# Minibinder substitutions against a ribonuclease P protein

Target, the ribonuclease P protein component of a Patescibacteria bacterium: MLPQENRLRQDRDFKRVHRQGRFAGFGFLSLKKVPNQLPDSRLAFLVGLKVSKKAVLRNQVKRRLREATRKHLRELKSGFDVVVFVRPEIAEKSYQDIEECLMRLFAKAQLIKSNNGEKSENY

Starting 68-residue binder: DEVEELLKEAEEIAEKANDEEYKELVENFRKNPKKKPFDVDGDDEDGGGSARIQKYALLMYKEIYKNQ

Predicted complex (target, then binder):
Amino acid sequence: MLPQENRLRQDRDFKRVHRQGRFAGFGFLSLKKVPNQLPDSRLAFLVGLKVSKKAVLRNQVKRRLREATRKHLRELKSGFDVVVFVRPEIAEKSYQDIEECLMRLFAKAQLIKSNNGEKSENY
Amino acid sequence: DEVEELLKEAEEIAEKANDEEYKELVENFRKNPKKKPFDVDGDDEDGGGSARIQKYALLMYKEIYKNQ
Repeated sequence: MLPQENRLRQDRDFKRVHRQGRFAGFGFLSLKKVPNQLPDSRLAFLVGLKVSKKAVLRNQVKRRLREATRKHLRELKSGFDVVVFVRPEIAEKSYQDIEECLMRLFAKAQLIKSNNGEKSENY
Repeated sequence: DEVEELLKEAEEIAEKANDEEYKELVENFRKNPKKKPFDVDGDDEDGGGSARIQKYALLMYKEIYKNQ
């Protein structure tokens, strides 16, 4: 699971992402992002009924997206509210495919920290 | 009431887009609002998505399909 501080949950924040957010897409994933003025980025994952009519399968997709994001959380920029959407093709993708697509999407959306920075040097 | 306005906005977008898949999603949600069109913080959270969140998701979802 994502930590509480990294979860997007309030109606007004979804409204703000909808109204003001900027779109990016890569493969079978898409997102909208908007700056939030907070110390942490917050994310929500939306898995539509078109992915599968079976809730268990949709929940599996959502868990895989959360786990991939949690695994790379320290690589993500702070200060953004992000809503992630999936295309139906994701139902046939492996966890590794999902993780790679998600990280490429985050890079395209300029949500990846500059890794030339002090964190890489200090580890 | 605000929920109804958001749903009417989604219906207007569906009509203008002439997108049968999107029209179906919006129509199904109006027919049965308790059957959420999206899993937002599903069984990992306390069922999360309010009716308002579902409507914002519908509005953003149309943009996702059209931009790819």

The target site combined a hydrophobic surface (Phe14, Val17, Phe23, Leu46, Val83, Phe85) with Asp11, His18 and many basic residues, including Lys32, Arg58 and Arg66. The binder laid its third helix across this surface, while an acidic loop formed backbone hydrogen bonds with target Val47 and Leu49.

All structures and binding effects described here were computed, not measured. Substitutions always refer to the binder, and each variant was built from and compared with the best design so far.

## The loop and the third helix

The first variant was Val40→Phe/Asp43→Gly/Tyr65→Phe. Val40 had packed against target Phe14 and Leu46, while Asp43 and Tyr65 only grazed the target. It ranked about level with the start and was not kept. Phe40 had the same partners as valine, and the other new residues made little or no contact.

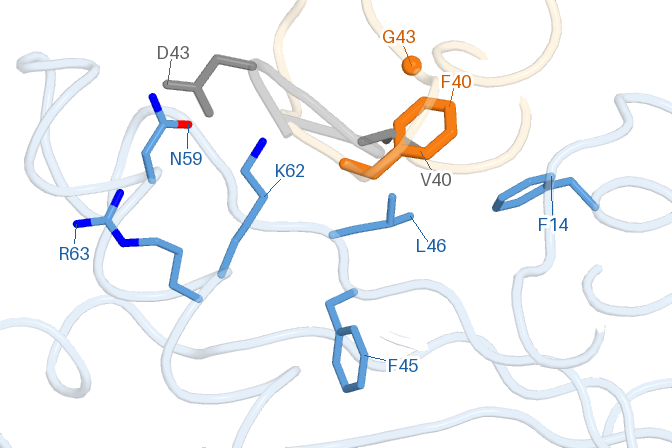
Val40→Phe and Asp43→Gly near target Phe14, Leu46, Asn59 and Lys62, with old side chains gray, new ones orange and target residues blue. In every panel, a dashed line is a polar contact in that particular model; the description keeps to bonds found in a majority of the models.

Val40→Phe was next combined with Ser50→Arg/Lys55→Leu. Ser50 had hydrogen-bonded to target Asp11, and Lys55 had no lasting contact. The variant came out far ahead in the prediction and became the best design so far. Phe40 lay against target Leu46, and binder Phe38 gained packing on target Leu46 and Phe85, the latter also reached by binder Ala57. Fuller hydrophobic packing may have helped, but Phe40 had brought no gain in the previous combination. Arg50 and Leu55 had no steady partners, so the contacts left the cause unresolved.

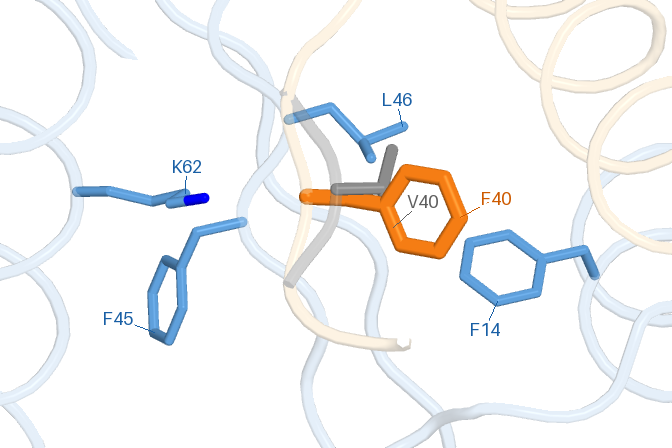
Val40→Phe beside target Phe14, Phe45, Leu46 and Lys62.

Asp19→Tyr/Met60→Tyr/Tyr65→Leu followed. Asp19 had brushed target Lys50, Tyr65 had rested on target Arg87, and Met60 had nestled among target Val17, His18, Lys32, Val83 and Phe85. The calculation strongly disfavored this variant. Tyr60 kept those neighbors and hydrogen-bonded to the target backbone at Phe14 and His18, while Tyr19 and Leu65 lost contact. A rigid ring may have fitted less well than flexible methionine, though the other substitutions could have contributed.

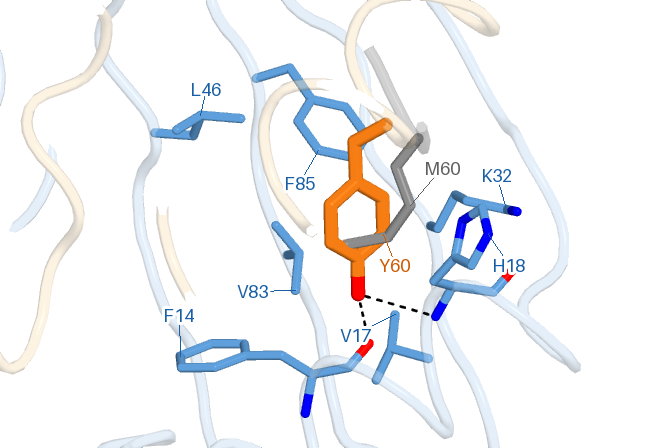
Met60→Tyr among target Val17, His18, Lys32, Val83 and Phe85.

Arg52→Lys altered a residue that packed against target Asp11 and formed a salt bridge with it. The ranking hardly moved, and arginine stayed. Lysine preserved both interactions, suggesting that either positive side chain could serve.

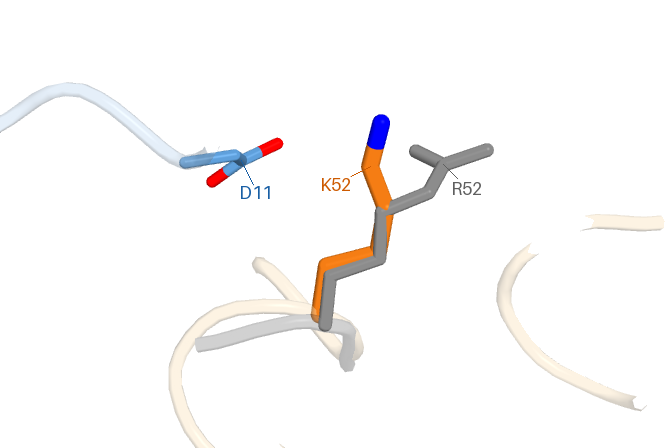
Arg52→Lys beside target Asp11.

In Leu25→Ile/Phe38→Tyr/Leu59→Met/Gln68→Arg, the original Phe38 had contacted target Leu46, Gly48 and Phe85, and Leu59 had touched target His18. Leu25 and Gln68 had been marginal. This variant ranked worse. Ile25 reached target Lys50 and Met59 kept His18, but Tyr38, Ala57 and Tyr61 all lost target Phe85. Looser packing around that ring was a plausible cause.

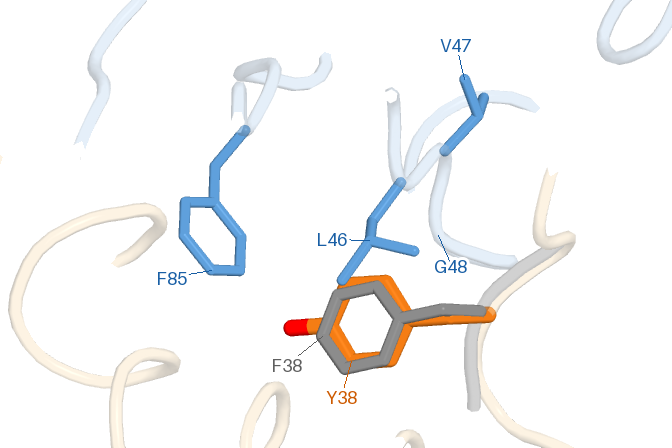
Phe38→Tyr near target Leu46, Gly48 and Phe85.

Of the residues replaced in Tyr22→Leu/Phe40→Val/Glu45→Asp/Leu58→Met, only Phe40 had a firm contact, with target Leu46. The variant fell behind in the prediction. Val40 touched target Phe14 and Leu46, but binder Phe38 lost target Leu46 and Phe85. The larger residue at position 40 may have helped seat its neighbor, although it was not tested alone.

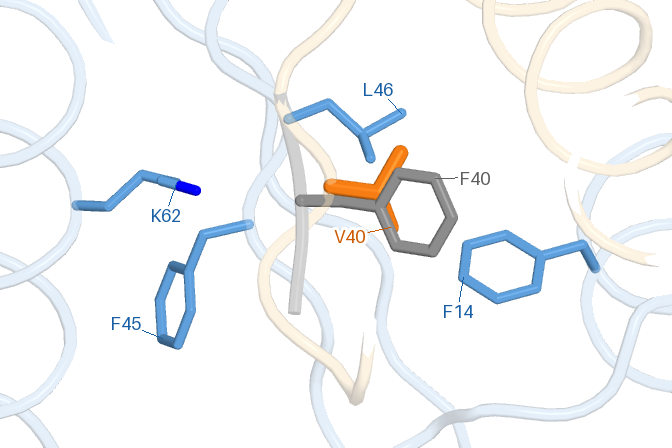
Phe40→Val near target Phe14 and Leu46.

Glu21→Gln/Pro37→Val/Phe40→Glu/Met60→Ser changed both hydrophobic residues 40 and 60, along with Glu21, salt-bridged to target Lys50, and Pro37, backbone-bonded to target Leu49. It ranked far worse. Val37 retained the backbone bond, Gln21 hydrogen-bonded to target Lys50, and Glu40 still touched target Leu46. Ser60 exchanged methionine's broad packing for a hydrogen bond to target His18, and several binder residues left target Phe85. Polar groups probably compensated poorly for the lost hydrophobic surface.

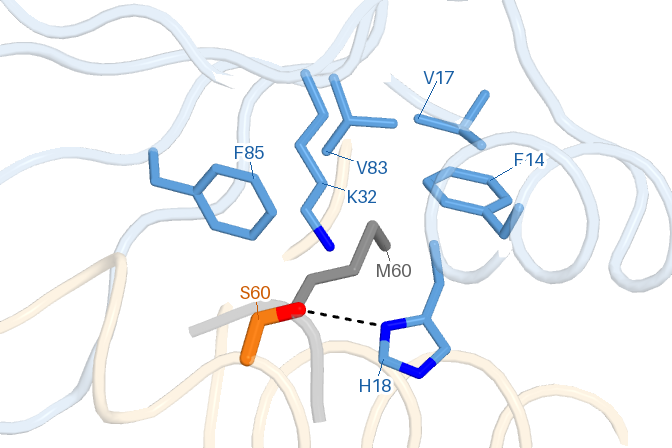
Met60→Ser among target Val17, His18, Lys32, Val83 and Phe85.

## Along the third helix

Lys62→Phe replaced a binder residue with no persistent target contact. The calculation favored it, and it was carried forward. Phe62 did not engage the target either, although binder Arg50 gained a hydrogen bond to the backbone of target Arg9. The contacts offered no clear explanation; an effect on the binder's own fold was possible.

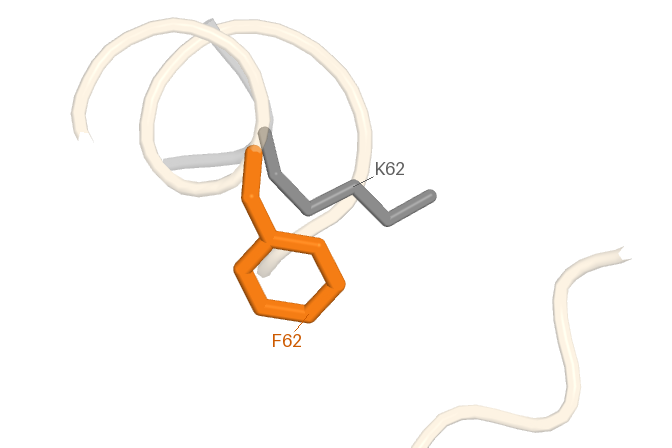
Lys62→Phe, with no target residue close enough to be drawn.

Tyr65 now hydrogen-bonded to target Ser30 and packed against Ser30, Phe85 and Arg87. Tyr65→Phe left the ranking essentially unchanged and was not adopted. The ring still met target Phe85 and Arg87, so the hydroxyl appeared dispensable.

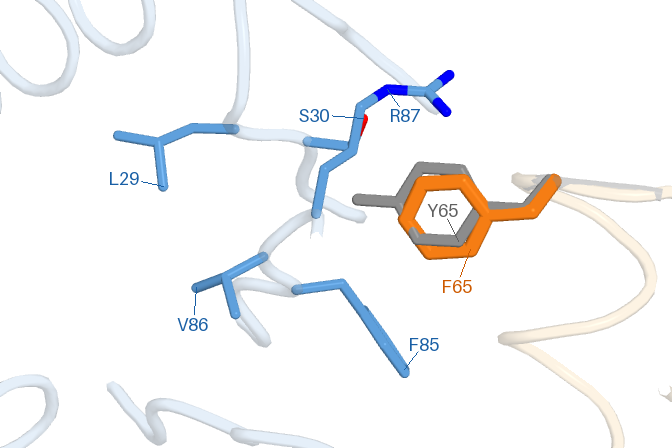
Tyr65→Phe near target Ser30, Phe85 and Arg87.

Phe40→Gly/Ile64→Met/Tyr65→Leu replaced that same tyrosine, the phenylalanine on target Leu46, and an isoleucine touching target Phe23, Lys32 and Phe85. The variant came out behind in the prediction. Met64 remained on target Phe23 and Phe85, but Gly40 and Leu65 made only glancing contacts. Removing both aromatic rings probably cost packing, though their separate effects were unknown.

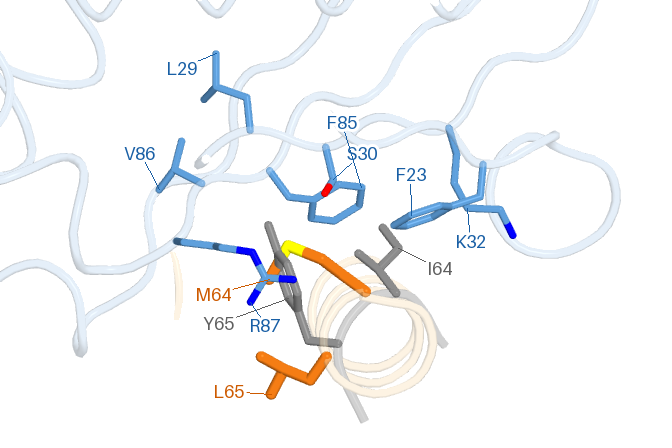
Ile64→Met and Tyr65→Leu near target Phe23, Ser30, Phe85 and Arg87.

Ala57→Leu enlarged a residue that had only skimmed target Leu46 and Phe85. It was disfavored by the calculation, even though Leu57 packed against target Phe14 and Leu46. The space may have been too tight for leucine to fit without disturbing its neighbors.

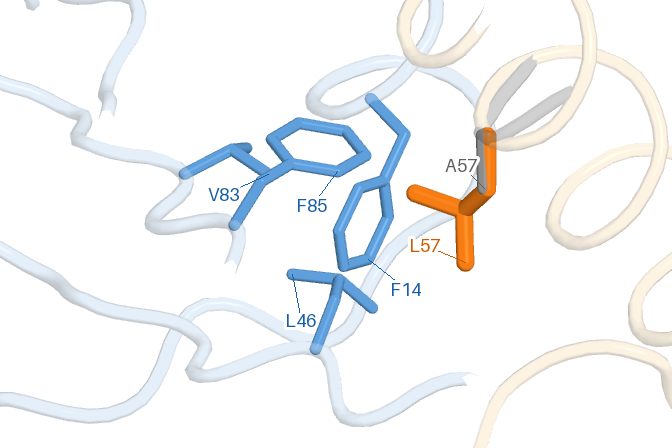
Ala57→Leu among target Phe14, Leu46, Val83 and Phe85.

## The rim of the interface

Asp43→Gly, at a loop position without a steady partner, made no appreciable difference to the ranking and was set aside. Glycine also stayed clear of the target. Binder Arg50 lost its bond to target Arg9, suggesting that this bond mattered little.

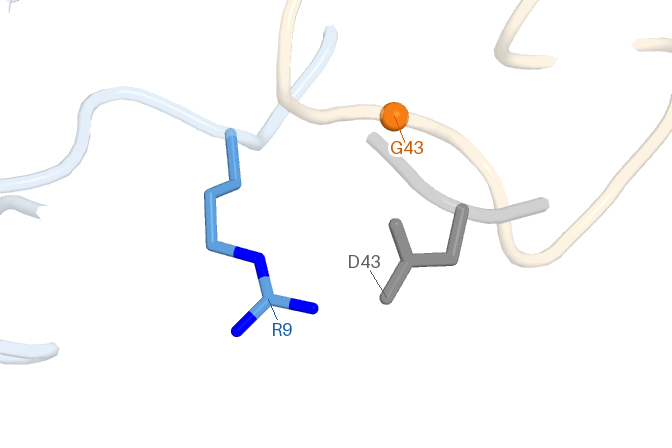
Asp43→Gly near target Arg9, with the old binder laid onto the new pose.

Glu24→Lys reversed a charge in the second helix, where glutamate no longer held its initial salt bridge to target Lys50. The prediction was about even, and the best design so far stood. Lys24 also found no partner, which probably explained the tolerance.

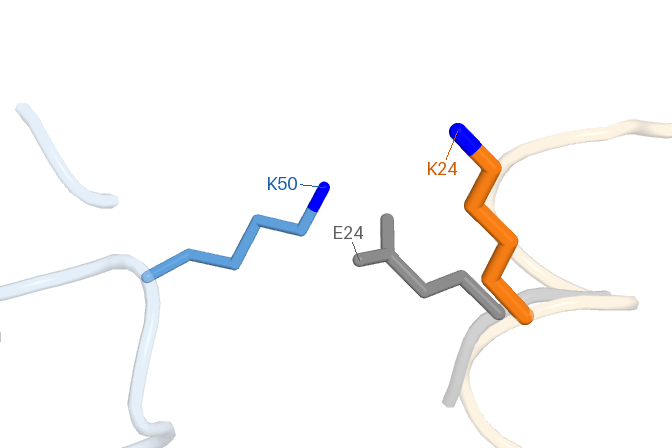
Glu24→Lys near target Lys50.

Glu24→Lys/Lys36→Pro/Gly49→Lys/Tyr65→Phe joined two previously tested substitutions with changes at Lys36, which grazed target Leu49, and Gly49, which had no stable contact. This variant ranked better, and all four substitutions were kept. Lys49 hydrogen-bonded to target Gln10 and packed against Gln10 and Asp11, while binder Asp43 gained a salt bridge to target Arg9. Because Lys24 and Phe65 had each been neutral alone, Lys49's new contacts were a plausible source of the gain, though Pro36 might also have helped by stiffening the loop.

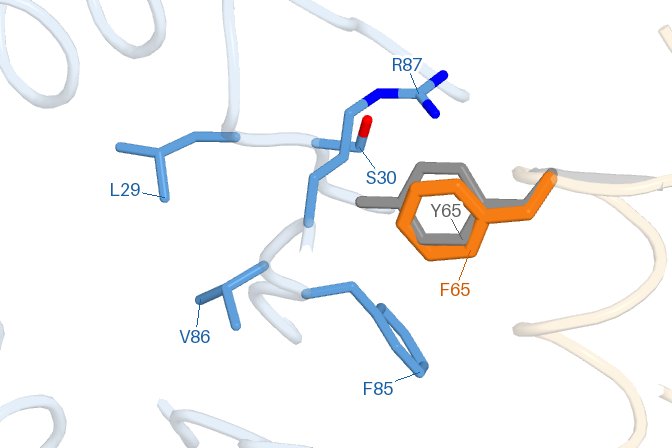
Tyr65→Phe beside target Ser30, Phe85 and Arg87.

## The hydrophobic surface and its neighbors

Met60→Asp changed only the methionine lying among target Val17, His18, Lys32, Val83 and Phe85. The variant came out far behind in the prediction. Asp60 formed a salt bridge with target Lys32 and a hydrogen bond with His18, but no longer reached Val17 or Val83. The new polar bonds apparently could not offset placing a short, charged side chain in a largely nonpolar pocket.

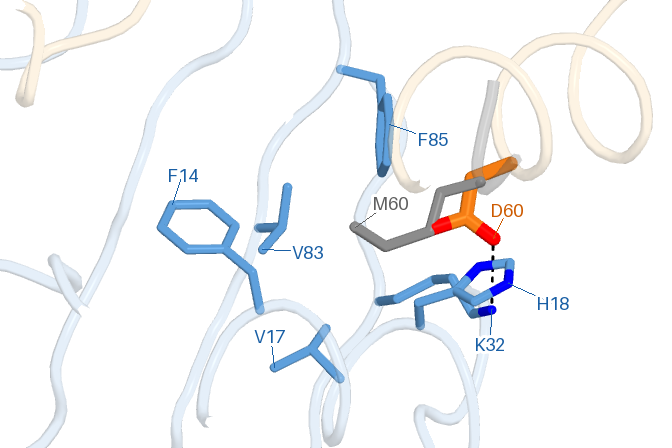
Met60→Asp among target Val17, His18, Lys32, Val83 and Phe85.

Asn28→Ser/Phe40→Val/Lys49→Gly/Phe65→Tyr changed an asparagine without target contacts and reverted three residues. Phe40 had touched target Phe14 and Leu46, Lys49 target Gln10 and Asp11, and Phe65 target Phe85 and Arg87. The calculation disfavored it by a wide margin. Val40 kept only target Leu46, Gly49 lost the hydrogen bond, and Tyr65 disengaged. Since tyrosine and phenylalanine had earlier ranked alike at position 65, the changes at 40 and 49 were the likelier causes.

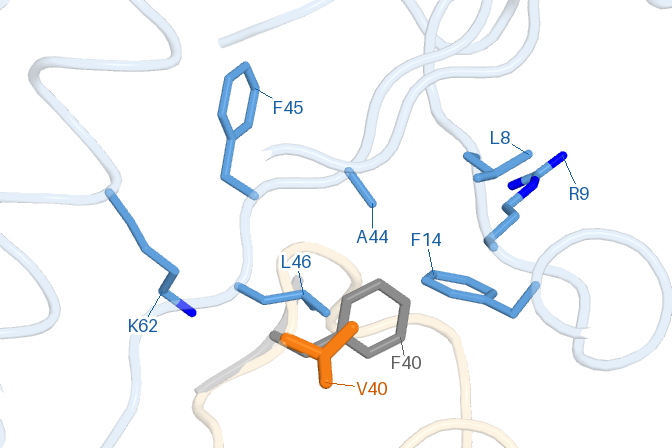
Phe40→Val near target Phe14, Phe45 and Leu46.

## The resulting design and the target's preferences

The best design overall: DEVEELLKEAEEIAEKANDEEYKKLVENFRKNPKKPPFDFDGDDEDGGKRARIQLYALLMYFEIFKNQ

It carried Glu24→Lys/Lys36→Pro/Val40→Phe/Gly49→Lys/Ser50→Arg/Lys55→Leu/Lys62→Phe/Tyr65→Phe and ranked far better than the start, with a confidently predicted interface.

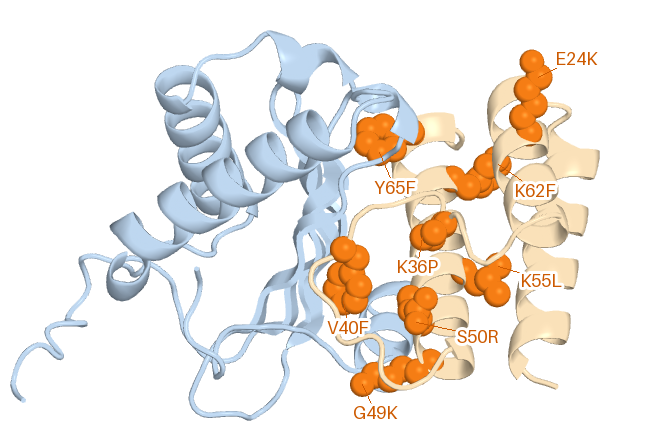
The whole final complex, with the target pale blue, the binder pale orange and side chains that differ from the start as orange spheres.

The predictions favored a binder that covered the target's hydrophobic surface with well-fitted nonpolar side chains. Met60 in the pocket by target Val17, Val83 and Phe85 had the clearest support, along with a small residue at binder position 57. Evidence from combined substitutions also favored Phe38 and Phe40 over target Leu46, and a tyrosine or phenylalanine ring at binder position 65. Binder Phe62 was preferred to lysine for reasons the contacts did not reveal.

At the rim, the favored design placed Lys49 by target Gln10 and a positive residue at position 52 against target Asp11. Binder Asp39 and Asp41 faced target Arg58, Lys62 and Arg66, and Ile53 and Tyr56 covered target Phe14, although these four binder positions were never varied. The predictions argued against aspartate at binder position 60 and leucine at 57 and, less directly, against serine or tyrosine at 60 and small or acidic residues at 40.